The target is an HTH-like domain-containing protein from Gammaproteobacteria, and the sequence used may be a single domain of it: MRTSELIEHIKSEVAQAALDKNKDAVNMYLVVKYANQLKDLNPIDFALSIGRKESYATEFRKGLKLAVIIEERGL

Its site is a mostly helical surface of hydrophobic side chains interspersed with basic ones. The starting design is a 77-residue minibinder: QSAQEKLRALARLLEEAKKMSTLEDQISFLSVLIFFGKEFYENAKNTDPKMAKKFKRIIKKLKKAEREAVKEEKKEN

Predicted starting complex, target first:
């Protein structure tokens, strides 16, 4: 999957999850799941590209750190 | 990665979540693990019912840990 297609997928899933008040959990899960493809992106640019405020860059960085832990433990 | 290896990894990660420095981080991590658990359950439910049952059990443990962390965070706020 190309990165542009991944960004659009995440944007869509996050928008859908907002309808169920589950936006932040789904967003973090998707960042962790796709971290290897997302890790080199600028955090502010990522946040804006998925329809979030620039302040989401902090949560994006957190998600990438969680992904490292999760990978180290064998997922 | 086998379903059994994924199950063991979730158990280890549950223990790692308890070591997070803040309750906010612990809750975020557990929420993510619950989503992975649900994915693994869905992948197993029609082809490996014994593993699917084990994934349901670990999801329950993860949800319990998340609820406990949320309650503790509310007491601190």
């Amino acid at each position: 999957m190309r990165t542009s297609e991944l960004i659009e997928h995440i944007k869509s899933e996050v928008a859908q999850a907002a309808l169920d008040k589950n936006k932040d959990a789904v967003n973090m899960y998707l960042v962790v799941k796709y971290a290897n493809q997302l890790k080199d992106l600028n955090p502010i640019d990522f946040a804006l590209s998925i329809g979030r405020k620039e302040s989401y860059a902090t949560e994006f960085r957190k998600g990438l750190k969680l992904a490292v832990i999760i990978e180290e433990r064998g997922l | 990665q086998s379903a059994q290896e994924k199950l063991r990894a979730l158990a280890r990660l549950l223990e790692e979540a308890k070591k997070m420095s803040t309750l906010e981080d612990q809750i975020s991590f557990l929420s993510v693990l619950i989503f992975f658990g649900k994915e693994f359950y869905e992948n197993a439910k029609n082809t490996d019912p014994k593993m699917a049952k084990k994934f349901k059990r670990i999801i329950k443990k993860l949800k319990k840990a998340e609820r406990e962390a949320v309650k503790e965070e509310k007491k601190e706020n």

Binder helix 1 lies against the target's C-terminal end, from Ile70 to Leu75, while helix 2 covers the regions around target Tyr29 and Leu66. All structures and binding changes described here are computational predictions rather than experimental observations. Each round mutates the parent, the best binder so far, which is replaced only when a variant ranks better.

## Round 1

Glutamine 1, which hydrogen-bonds to the backbone of target Gly74, is mutated to methionine. The variant ranks worse. Met1 only grazes Gly74 and has no side-chain amide, although the lost bond may not be the cause.

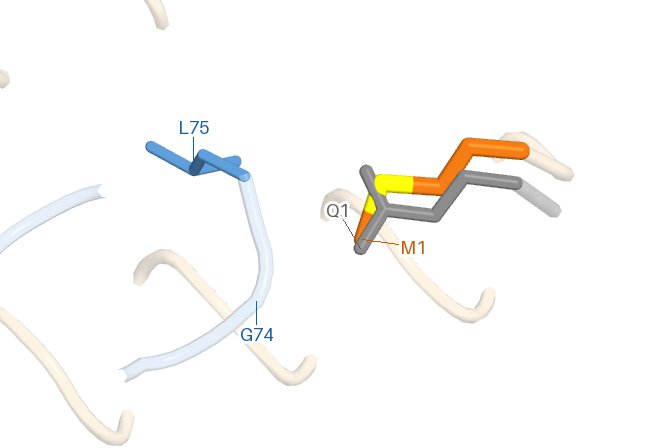
Glutamine 1 to methionine near target Gly74 and Leu75, with the old side chain gray, the new one orange and target residues blue. Dashes in these pictures mark polar contacts in a single prediction; only those that persist from model to model count as bonds in the text.

## Round 2

Glutamate 24, close to the like-charged target Glu59, changes to aspartate, and glutamate 66, without stable target contact in helix 3, to lysine. The pair brings a predicted gain and is carried forward. Asp24 forms a salt bridge with target Lys62. Exchanging repulsion for attraction plausibly helps, but a contribution from Lys66 cannot be excluded.

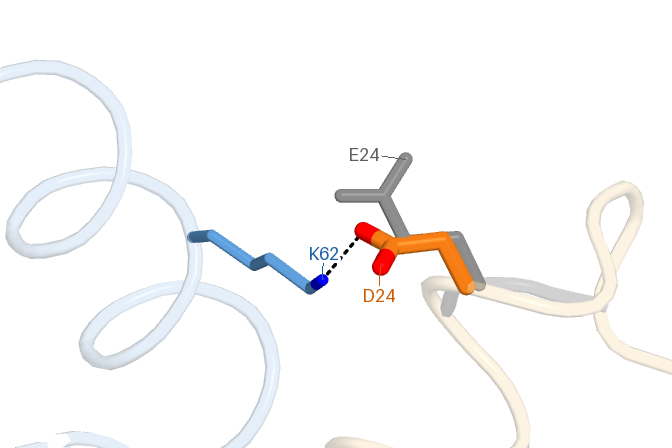
Glutamate 24 to aspartate beside target Lys62.

## Round 3

Phenylalanine 35, resting on target Ala25, Val26 and Tyr29, is mutated to leucine. This is predicted to improve binding, and the variant becomes the parent. Leu35 keeps the same partners, suggesting that a smaller aliphatic side chain fits this patch more comfortably than a ring.

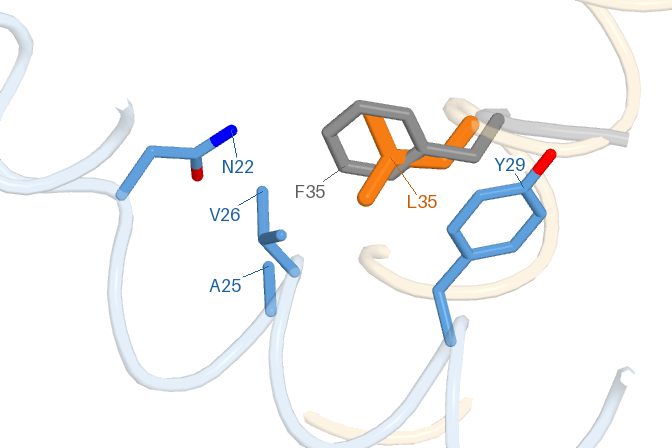
Phenylalanine 35 to leucine with target Ala25, Val26 and Tyr29.

## Round 4

Binder valine 32 changes to phenylalanine and phenylalanine 36 to methionine. Both original residues touch target Tyr29 and Val32, with the valine also reaching Met28 and the phenylalanine Lys33. The predicted loss is large. The model cannot place this binder reliably, so crowding by the new ring at position 32 is only a conjecture.

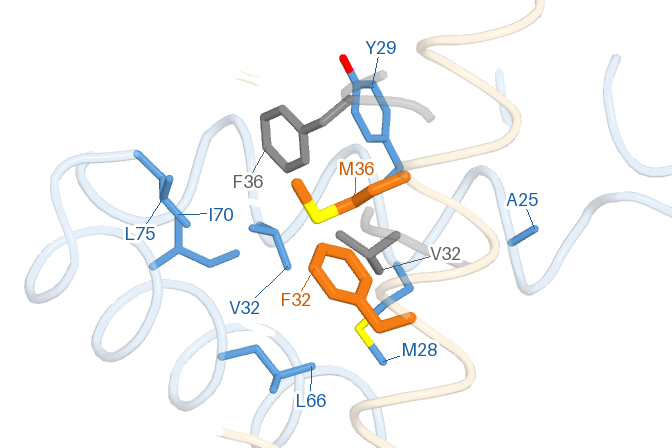
Valine 32 to phenylalanine and phenylalanine 36 to methionine, with target Met28, Tyr29 and Val32.

## Round 5

Phenylalanine 36, against target Tyr29, Val32 and Lys33, is mutated to valine. The design ranks far worse. Val36 retains only Tyr29, and binder Lys6 leaves target Leu75. Valine is probably too short to fill the space the ring occupies.

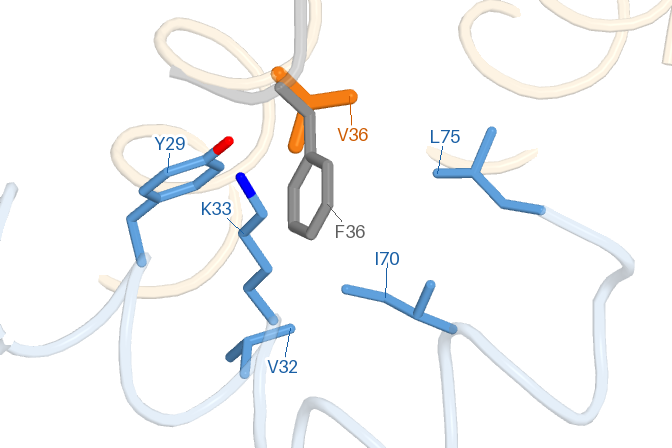
Phenylalanine 36 to valine among target Tyr29, Val32 and Lys33.

## Round 6

Leucine 10, in marginal contact with target Leu75, changes to tryptophan, and aspartate 24, paired with target Lys62, to methionine. The result is far inferior by the score. Trp10 rests on Leu75, but Met24 finds no lasting partner, and binder Ser28 also loses its hydrogen bond to Lys62. Either the lost polar contacts or the tryptophan's bulk could be responsible.

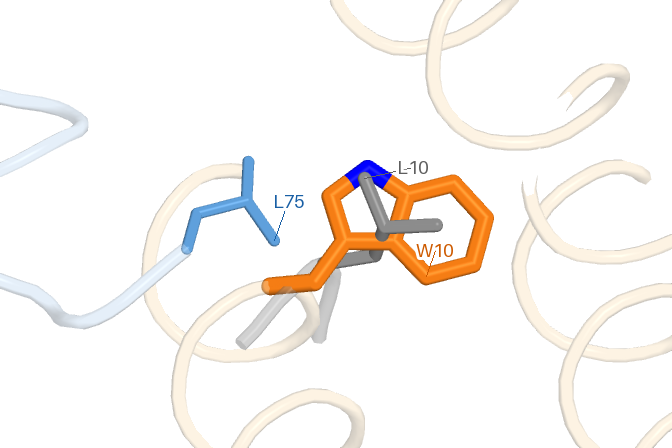
Leucine 10 to tryptophan beside target Leu75.

## Round 7

Glutamate 39, which hydrogen-bonds to target Tyr29 and forms a salt bridge with target Lys33, is mutated to arginine. Predicted binding is essentially unchanged. Arg39 keeps the hydrogen bond but puts positive charge near Lys33. New packing elsewhere, including binder Phe36 on target Ile70, may offset the repulsion.

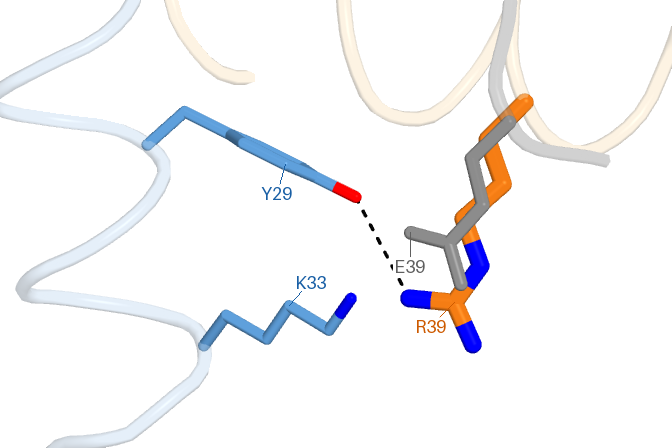
Glutamate 39 to arginine with target Tyr29 and Lys33.

## Round 8

Phenylalanine 29, covering target Leu66, Ile69 and Ile70, changes to arginine, and leucine 33, which brushes Ile70, to serine. The variant ranks about level with the parent. Arg29 still lies against Leu66 and Ile69, while Ser33 has no stable contact. Arginine's long hydrocarbon stem may partly stand in for the ring.

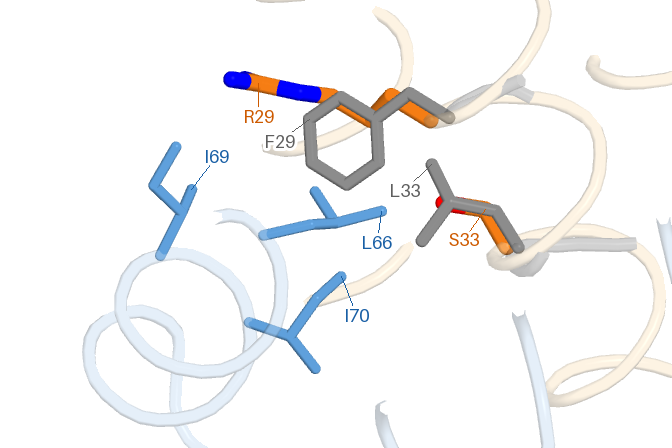
Phenylalanine 29 to arginine and leucine 33 to serine, with target Leu66, Ile69 and Ile70.

## Round 9

Glutamine 1, bonded to target Gly74, changes to serine, and glutamate 16, which lies along target Arg73 in a salt bridge, to alanine. By the model, binding is about as likely as before. Ser1 hardly reaches Gly74 and Ala16 has no persistent contact, so both polar interactions appear dispensable.

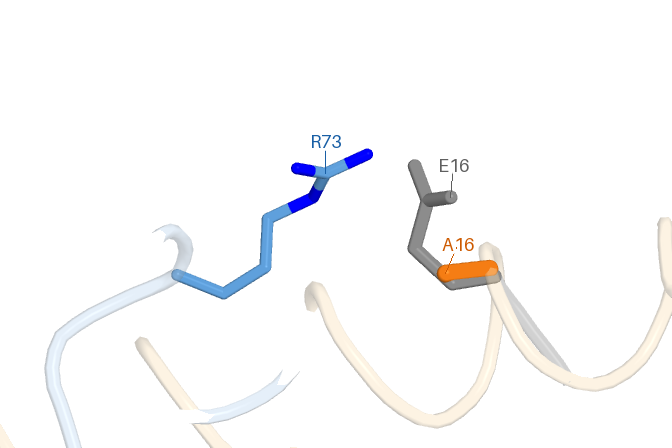
Glutamate 16 to alanine beside target Arg73.

## Round 10

Glutamate 16, the salt-bridge partner of target Arg73, is mutated to alanine on its own. The ranking hardly moves. Ala16 only skims Arg73, suggesting that the bridge adds little, as is common when water competes for charged groups.

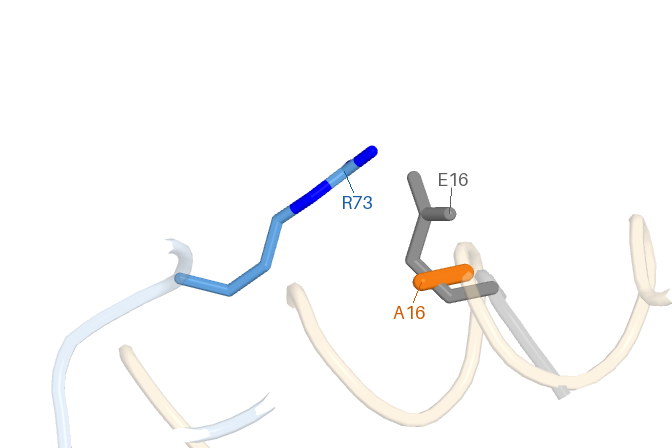
Glutamate 16 to alanine, with target Arg73 drawn.

## Round 11

Glutamine 1, bonded to target Gly74, changes to tyrosine, and phenylalanine 36, on target Tyr29, Val32 and Lys33, to methionine. Together they are predicted to impair binding. Tyr1 leans on Gly74, while Met36 keeps Tyr29 but trades its other partners for target Ile70 and Leu75. A flexible chain may replace the ring poorly, although Tyr1 could also contribute.

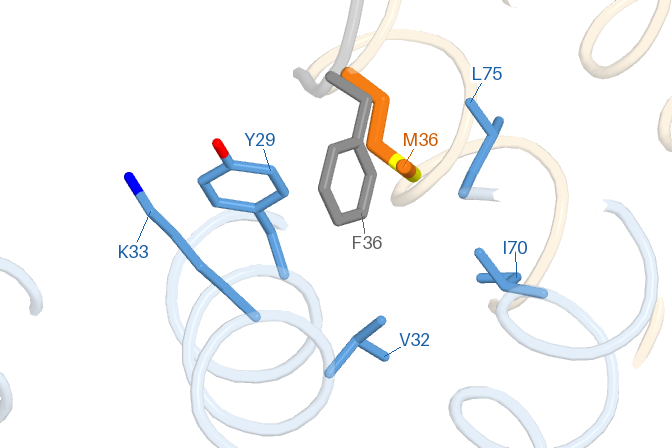
Phenylalanine 36 to methionine among target Tyr29, Val32, Lys33, Ile70 and Leu75.

## Round 12

Leucine 13, contacting target Ile69, Ile70, Arg73 and Leu75, changes to valine, and glutamate 16, paired with Arg73, to tryptophan. A large predicted loss follows. Val13 reaches only Ile70 and Arg73, and Trp16 settles against Ile69 and Arg73. Valine's β-branched shape may suit this helical position poorly, but its effect is not separable from that of tryptophan.

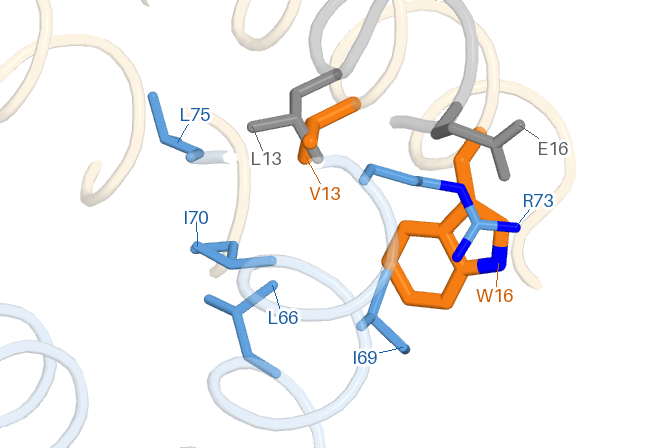
Leucine 13 to valine and glutamate 16 to tryptophan, with target Ile69, Ile70, Arg73 and Leu75.

## Round 13

Glutamine 1, hydrogen-bonded to the backbone of target Gly74, is mutated to asparagine. The two designs are comparable by the score. Asn1 makes the same bond, as might be expected of a slightly shorter amide.

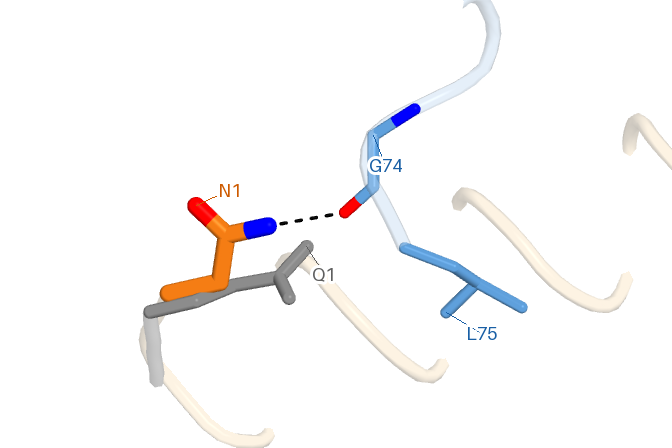
Glutamine 1 to asparagine near target Gly74 and Leu75.

## Round 14

Leucine 13, set among target Ile69, Ile70, Arg73 and Leu75, changes to asparagine, and methionine 20, a loop residue just reaching target Leu66, to tryptophan. The variant is superior by the score and becomes the parent. Asn13 stays against Ile70 and Arg73 and hydrogen-bonds to the Arg73 backbone, while Trp20 covers Ile69. Either the new bond or the new packing may account for the gain, which comes even though binder Asp24 and Ser28 release target Lys62.

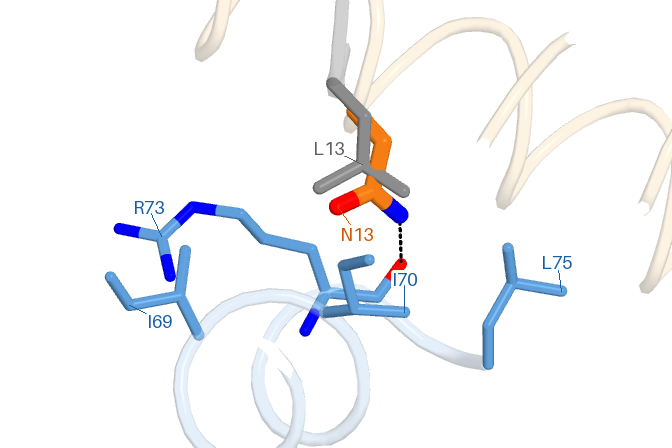
Leucine 13 to asparagine among target Ile69, Ile70, Arg73 and Leu75.

## Round 15

Phenylalanine 36, now touching target Tyr29, Val32, Lys33 and Leu75, is mutated to tyrosine. There is no clear predicted gain or loss. Tyr36 retains all these partners except Lys33, and contacts with target Lys62 return elsewhere. The preserved ring probably explains the tolerance.

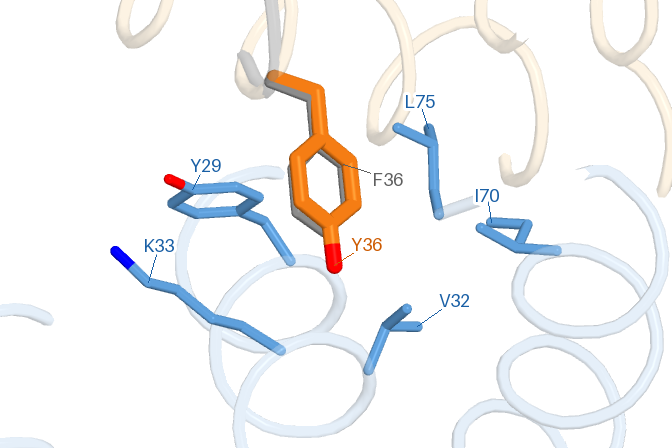
Phenylalanine 36 to tyrosine with target Tyr29, Val32, Lys33 and Leu75.

## Round 16

Asparagine 13, on target Ile70 and bonded to the Arg73 backbone, changes to isoleucine, and glutamate 16, paired with Arg73, to glutamine. By the model, this design is much less likely to bind. Ile13 touches target Arg73 and Leu75 but loses Ile70 and the backbone bond, while Gln16 hydrogen-bonds to Arg73. Since an earlier parent tolerates alanine at 16, the β-branched isoleucine is the likelier cause, though it is not tested alone.

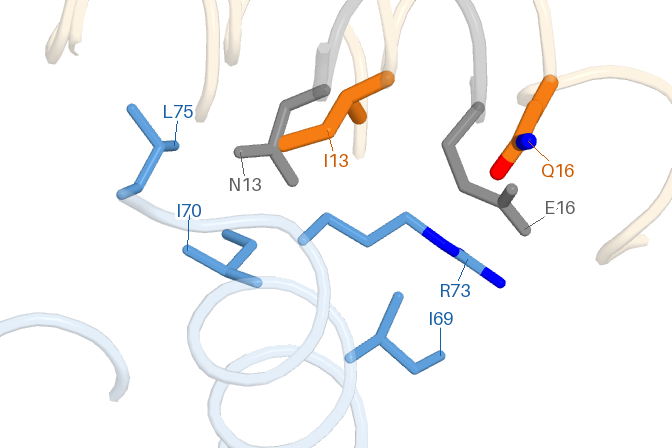
Asparagine 13 to isoleucine and glutamate 16 to glutamine, with target Ile70, Arg73 and Leu75.

## Round 17

Alanine 9, against target Gly74 and Leu75, changes to glycine, and arginine 12, which touches target Arg73 and bonds to its backbone, to histidine. The pair ranks far worse. Neither new residue holds a contact, and binder Asn13 and Glu16 also lose interactions with Arg73. Helix 1 appears to loosen, perhaps through glycine's flexibility or histidine's shorter reach.

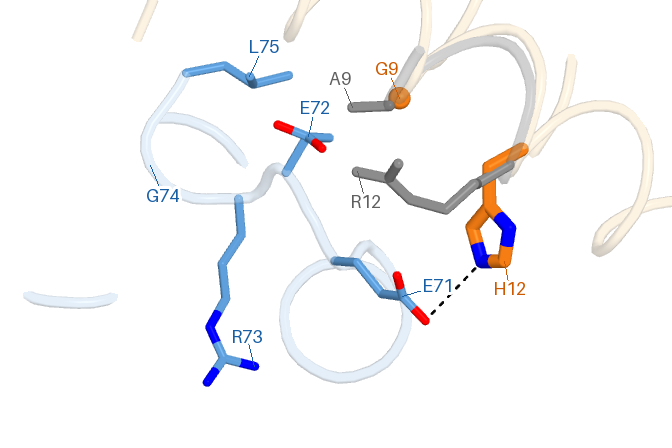
Alanine 9 to glycine and arginine 12 to histidine, near target Arg73, Gly74 and Leu75.

## Round 18

Leucine 35, on target Ala25, Val26 and Tyr29, is mutated to arginine. This is predicted to impair binding severely. Arg35 keeps only Tyr29, and its charged end probably suits the nonpolar Ala25 and Val26 surface poorly.

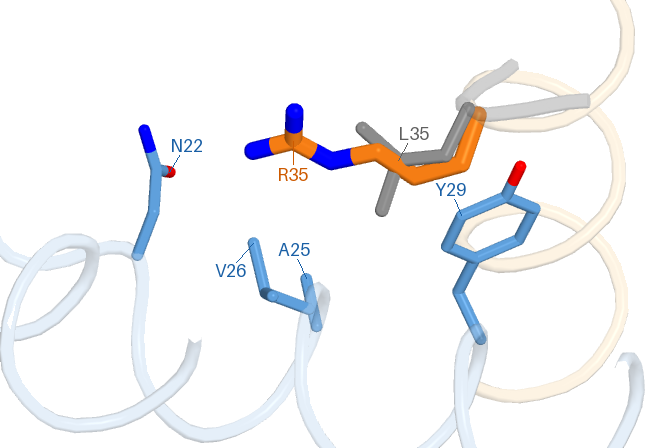
Leucine 35 to arginine with target Ala25, Val26 and Tyr29.

## Round 19

Glutamine 1, bonded to target Gly74, changes to serine, and phenylalanine 29, on target Leu66, Ile69 and Ile70, to tyrosine. The variant roughly ties with the parent. Ser1 loses contact, but Tyr29 keeps the same partners, suggesting that the added hydroxyl leaves the ring's packing intact.

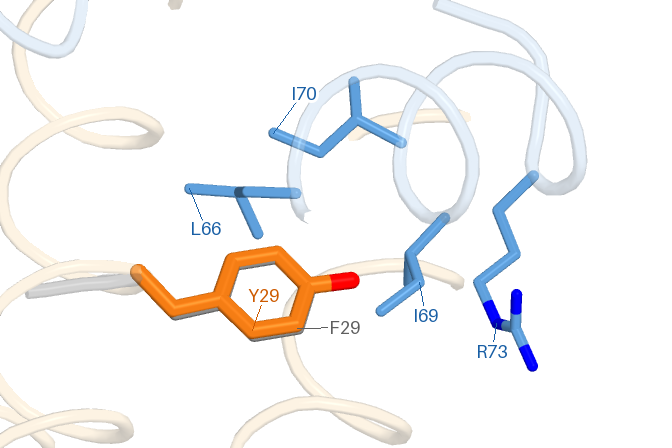
Phenylalanine 29 to tyrosine with target Leu66, Ile69 and Ile70.

## Final design and target preferences

The best design comes from round 14: QSAQEKLRALARNLEEAKKWSTLDDQISFLSVLILFGKEFYENAKNTDPKMAKKFKRIIKKLKKAKREAVKEEKKEN

It ranks far better than the start and has a confidently predicted interface. It carries leucine 13 to asparagine, methionine 20 to tryptophan, glutamate 24 to aspartate, phenylalanine 35 to leucine and glutamate 66 to lysine.

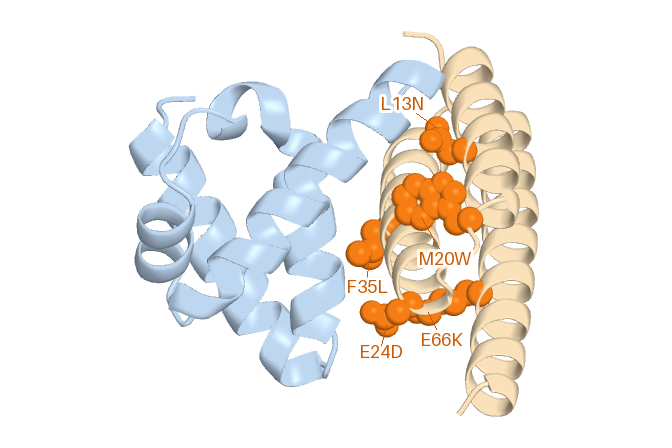
The final complex, with the target pale blue, the binder pale orange and side chains that differ from the start as orange spheres.

The predictions favor a hydrophobic face on binder helix 2 around target Tyr29, with leucine at 35, an aromatic ring at 36 and, less certainly, a compact valine at 32. At the target's C-terminal end, they favor binder Ala9 for close packing, Arg12 and Asn13 for hydrogen bonds to the target Arg73 backbone, and Trp20 over target Ile69, although this evidence comes from paired mutations.

Salt bridges appear to matter less. Those from binder positions 16 and 39 can be removed at little predicted cost, and Asp24 remains in the best design without its bridge. Binder position 29 accepts other large side chains, and position 1 accepts small polar ones but disfavors methionine.

The predictions argue most directly against arginine at binder position 35 and valine at 36. From paired mutations, they also caution against β-branched residues at 13, a bulky ring at 32, tryptophan at 10 with methionine at 24, and glycine at 9 with histidine at 12.